# Greasy patches and charged edges: a minibinder for a PTS IIA subunit

A protein surface that mixes hydrophobic side chains with charges and exposed backbone asks two things of a binder. The greasy parts need close-fitting cover, while any polar group that gets buried needs a partner to replace the water it gives up. This site on the PTS sugar transporter subunit IIA of Limosilactobacillus fermentum poses that problem across helices, strands and loops.

The target sequence: MSLNVVLKKFTQISSYDEWIDKIFSVVKTGLPKNDIIRNINYRDSLGSSRIDKNLILPHIVNGELQESYVVISQINKAVRYIDCKPVSNAIVVVSKPNDPSVGSFIDRLVDDEFIQRICNGKLNNQKLRELLKGKR

The starting 82-residue minibinder: MLSEEERRELRRRIGVIFVLSSLALYYQLKKEGLPLGPGFTLESIKEEASEEQVEAAIEEVEDEEMREKLRAFKEVLRRWKQ

All structures here are computer models, and every effect on binding is a prediction drawn from them, not a measurement.

In the starting model, the binder's first helix lies across the site. Its I14 and F18 rest on a hydrophobic patch that includes the target's L57 and I106, while its R11 and E32 pair with the target's D107 and R38. Each variant is built on and compared with the baseline, meaning the best design so far.

## Around the target's Y42 and L46

Changing D to E at position 63 of the binder gives higher predicted affinity. The aspartate in this loop only packs against the target's L46. Glutamate keeps that contact, and also packs on and hydrogen-bonds to the target's Y42. The charge is the same, so the likely benefit is reach: one more methylene brings the carboxylate to the tyrosine. E63 becomes part of the baseline.

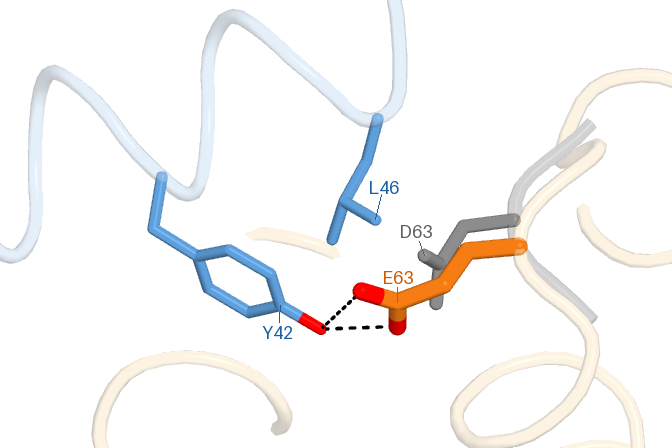
D to E at binder position 63 beside the target's Y42 and L46, with the old side chain in gray, the new one in orange and target residues in blue. Dashes in these pictures mark polar contacts in a single prediction; the description keeps to bonds found in a majority of the models.

With E to Y at position 60, predicted affinity is much lower. The glutamate, in the binder's third helix, only grazes the target's L46, G47 and S48. Tyrosine packs on G47 and hydrogen-bonds to the backbone of S48, while the binder's I14 loses contact with the target's I106. The local gains would seem helpful, so the contacts do not readily explain a drop this large. The baseline keeps E60.

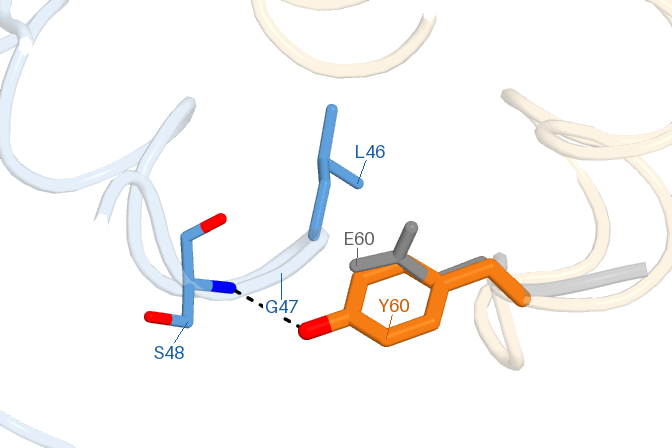
E to Y at binder position 60, with the target's L46, G47 and S48.

## The target's P97 loop and hydrophobic patch

Pairing F to G at position 40 with E to D at position 47 also makes predicted affinity much lower. The binder's F40 sits in a loop and packs on the target's V61 and P97, where glycine makes no lasting contact. In the second helix, E47 hydrogen-bonds to the target's N98, which the shorter aspartate hardly reaches. The binder's F18 also slips off the target's L57 and V93. Either mutation could be responsible, and neither is kept.

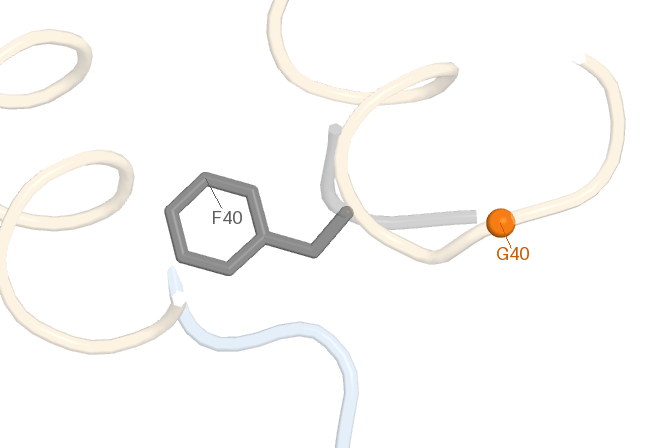
F to G at binder position 40, with the old binder overlaid on the new pose.

The next variant combines I to V at position 14 with E to R at position 60, and its predicted affinity is far lower. No reliable bound arrangement emerges, so there are no new contacts to read. Valine may leave a gap where the binder's I14 packs on the target's L57, I106 and L109, and arginine reverses a charge at the edge of the interface. Their effects cannot be separated, and both are dropped.

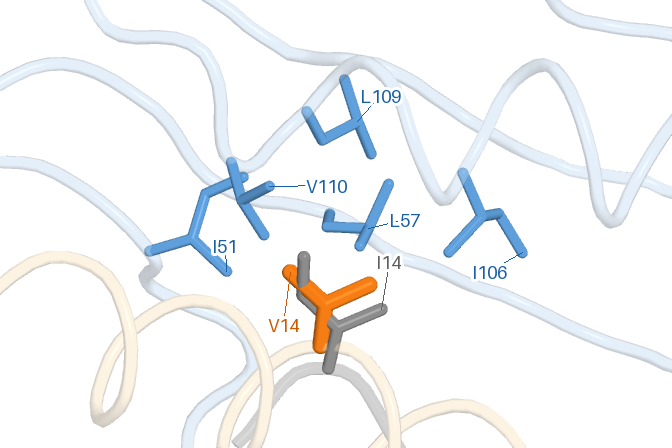
I to V at binder position 14, with the target's I51, L57, I106, L109 and V110.

A single mutation, I to Y at position 14, likewise gives much lower predicted affinity. Again the model cannot place the binder with confidence. Tyrosine brings a broad ring and a hydroxyl to a spot lined with aliphatic side chains. Together with the valine variant, this suggests a snug fit for isoleucine, though only tyrosine is tested alone. I14 stays.

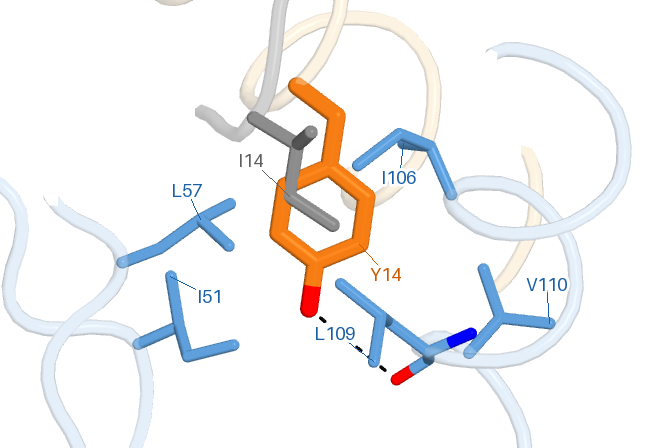
I to Y at binder position 14, among the target's I51, L57, I106, L109 and V110.

## The binder's first helix and flanking loops

Predicted affinity is far lower for G to L at position 37 together with E to L at position 63. In place of a loop glycine that scarcely meets the target, L37 packs on the target's G63. The binder's L63 still packs on the target's L46 but loses both the packing and the hydrogen bond with Y42. Losing that bond is one plausible cause, and restricting a flexible glycine loop is another. The baseline is unchanged.

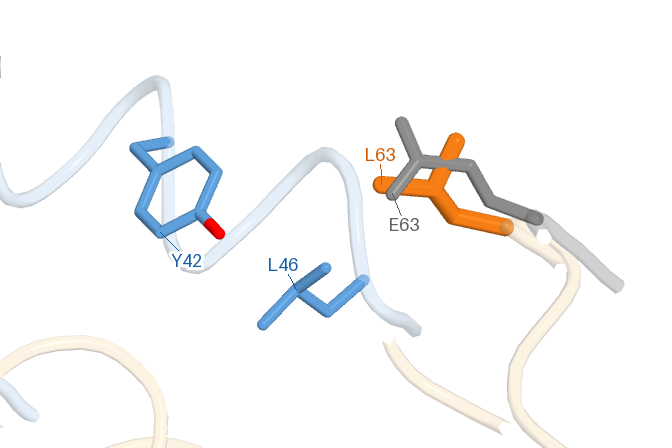
E to L at binder position 63, with the target's Y42 and L46.

Making L to I at position 2 and P to V at position 38 leaves predicted affinity much lower. The binder's L2 packs on the target's D112 and makes a backbone hydrogen bond to it, whereas isoleucine only brushes nearby residues. The binder's P38 rests on the target's G63 and E64, which valine hardly contacts. Both replacements branch close to the backbone and may reshape their loops, but which matters more is unknown. Neither is carried forward.

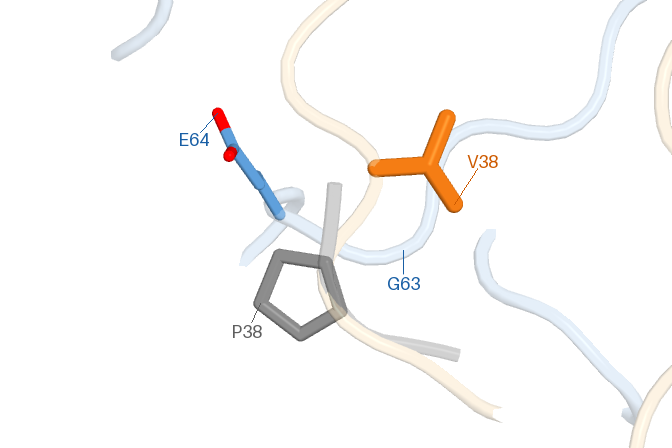
P to V at binder position 38 near the target's G63 and E64, with the old binder overlaid on the new pose.

For A to L at position 24, predicted affinity is much lower. This alanine in the first helix packs on the target's Y42, and leucine extends the contact to R43 and L46. However, the binder's S21 and the backbone of its I17 both lose their hydrogen bonds to the target's R43. The larger side chain probably crowds that arginine, so extra packing comes at the expense of polar contacts. A24 remains.

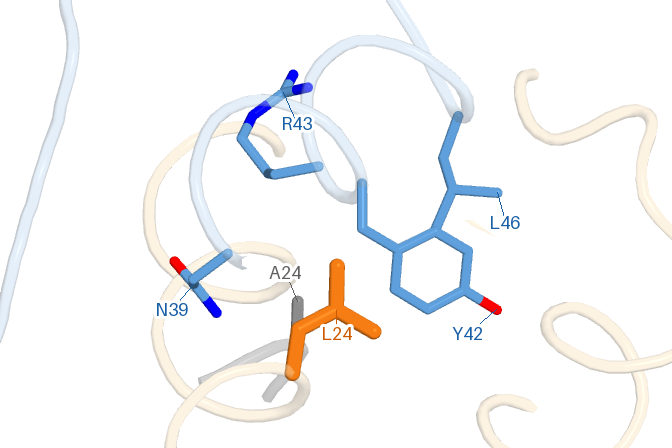
A to L at binder position 24, with the target's N39, Y42, R43 and L46.

R to Y at position 11, combined with E to N at position 63, yields far lower predicted affinity. In the baseline, the binder's R11 forms a salt bridge with the target's D107 and packs on V110, while its E63 bonds to the target's Y42. The variant has no dependable pose. Tyrosine cannot supply the positive charge, and asparagine is shorter than glutamate and neutral, so either could contribute. Both are discarded.

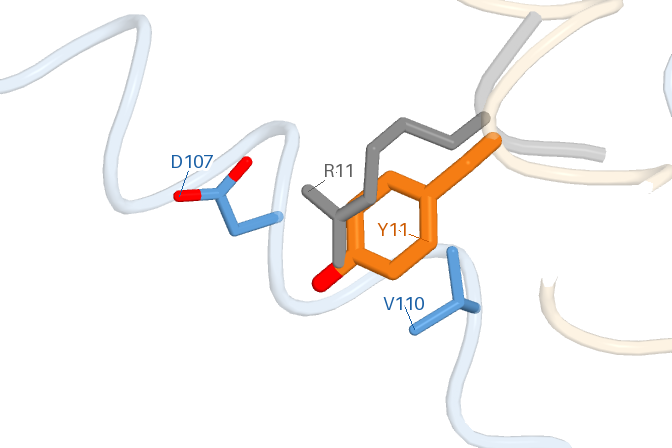
R to Y at binder position 11, with the target's D107 and V110.

## The end of the first helix and the loop beyond

Swapping L to M at position 36 makes predicted affinity higher. Both residues form the same backbone-to-backbone hydrogen bond with the target's G63, so the direct contact does not explain the gain. Elsewhere, the binder's L20 now packs on the target's L46, and its E48 and the backbone of its S44 gain hydrogen bonds to the target's N98. The flexible methionine may let the binder settle a little differently. M36 joins the baseline.

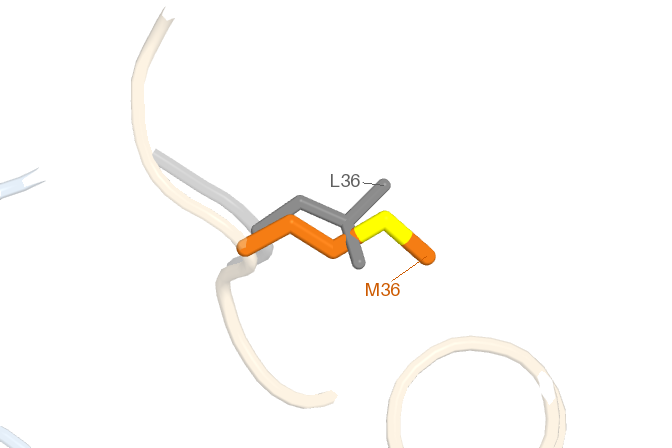
L to M at binder position 36.

With L to H at position 25 and L to K at position 34, predicted affinity is higher again. The binder's L25 packs on the target's N39 and V61. Histidine hydrogen-bonds to the backbones of both and packs on N39 and I60, a sensible use of a ring with two polar nitrogens.

In the loop, the binder's L34 only skims the target's D35, while lysine forms a salt bridge with it, despite lying near the target's positive R38. Both mutations add polar partners, but neither can be credited alone. The pair enters the baseline.

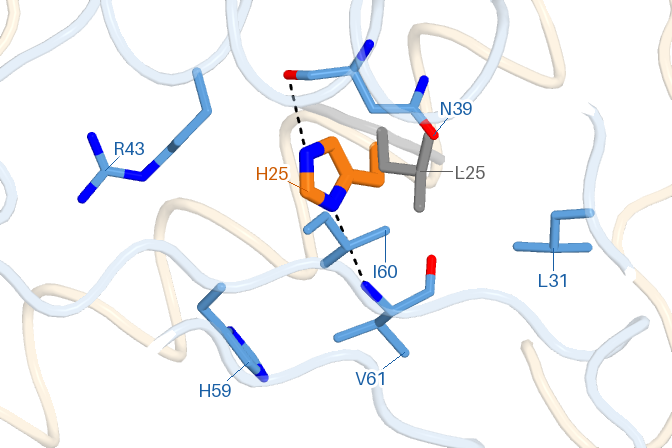
L to H at binder position 25, with target residues including N39, I60 and V61.

## The target's charged rim and neighboring helix face

Reversing a charge, E to R at position 32, leaves predicted affinity about the same. The binder's glutamate forms a salt bridge with the target's R38. Arginine pairs with the target's D35 instead, and packs against R38 despite their like charges. One ion pair apparently substitutes for the other. With no clear gain, the baseline keeps E32.

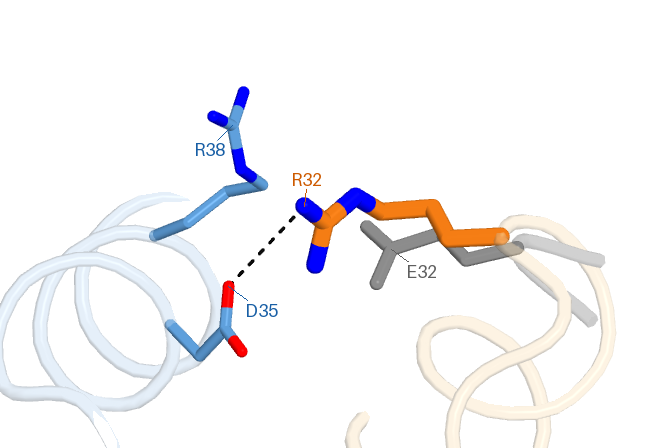
E to R at binder position 32, with the target's D35 and R38.

Predicted affinity is also essentially unchanged by E to D at position 32. The shorter aspartate still forms the salt bridge with the target's R38, which suggests that exact length matters little here. E32 stays.

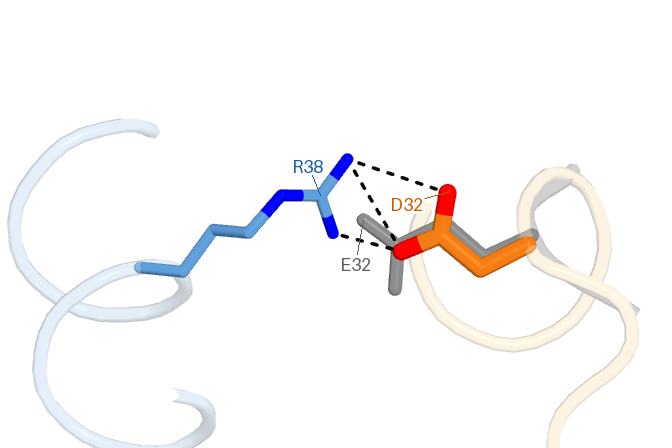
E to D at binder position 32, with the target's R38.

E to P at position 32 brings much lower predicted affinity. Proline has no persistent contact with the target, so the salt bridge is gone. Farther away, the binder's R13 loses its bonds to the backbone of the target's S48 and R50. Proline may also distort the helix, and it is not kept.

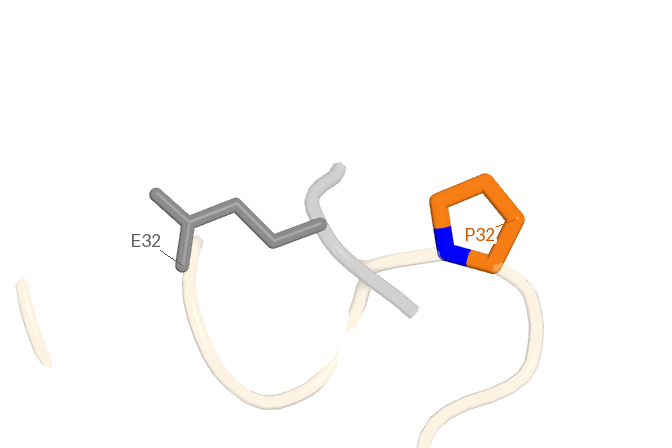
E to P at binder position 32, with the old binder overlaid on the new pose.

Under E to R at position 63, predicted affinity is far lower. The binder's glutamate hydrogen-bonds to the target's Y42 and packs on L46, but arginine holds on to neither. Every substitute seen here, including the original aspartate, lacks a demonstrated bond to Y42, which suggests that glutamate's combination of length and acceptor chemistry matters. E63 is retained.

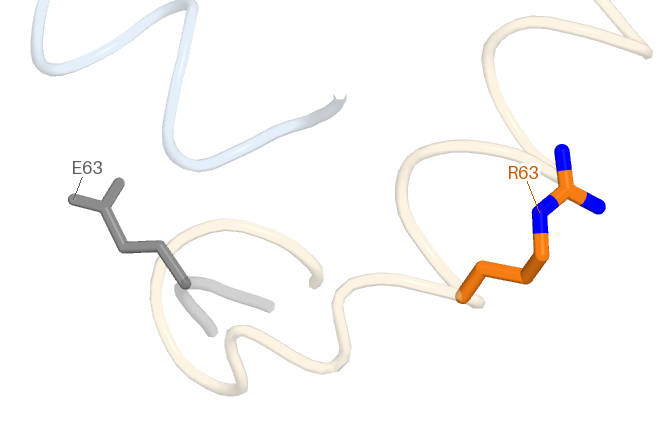
E to R at binder position 63, with the old binder overlaid on the new pose.

The variant with E to Y at position 32 has much lower predicted affinity. Tyrosine gives up the salt bridge to the target's R38 and finds no stable contact, while the binder's F18 loses its packing on the target's L57 and V93. Since tyrosine suits a helix far better than proline does, the missing ion pair is the simpler explanation for both results. The baseline stands.

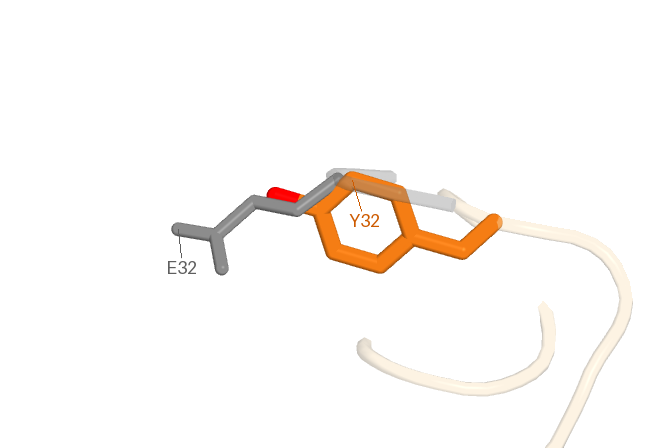
E to Y at binder position 32, with the old binder overlaid on the new pose.

## What this target wants

The best design overall carries L to H at position 25, L to K at position 34, L to M at position 36 and D to E at position 63. Its modeled interface is confident, and its predicted affinity is much higher than that of the starting design.

Its sequence: MLSEEERRELRRRIGVIFVLSSLAHYYQLKKEGKPMGPGFTLESIKEEASEEQVEAAIEEVEEEEMREKLRAFKEVLRRWKQ

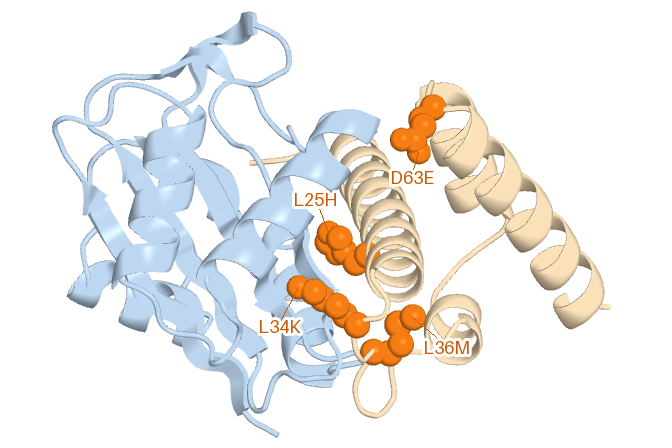
The whole final complex, with the target in pale blue, the binder in pale orange and the side chains that differ from the start as orange spheres.

The predictions favor a first helix with isoleucine at binder position 14 against the target's L57 and I106, and a small residue at 24 that leaves room for hydrogen bonds to the target's R43. The binder's F18 shares the hydrophobic patch, though it is never varied. Its R11 and F40 also look worth keeping, on evidence from paired mutations only.

Around that core, the models favor glutamate at binder position 63 for the target's Y42, methionine at 36, and histidine at 25 together with lysine at 34, which meet the target's backbone and D35. Position 32 appears to need a charge of either sign that can pair with the target's D35 or R38. The predictions argue against added bulk at binder positions 14, 24 and 60, proline or tyrosine at 32, and arginine at 63.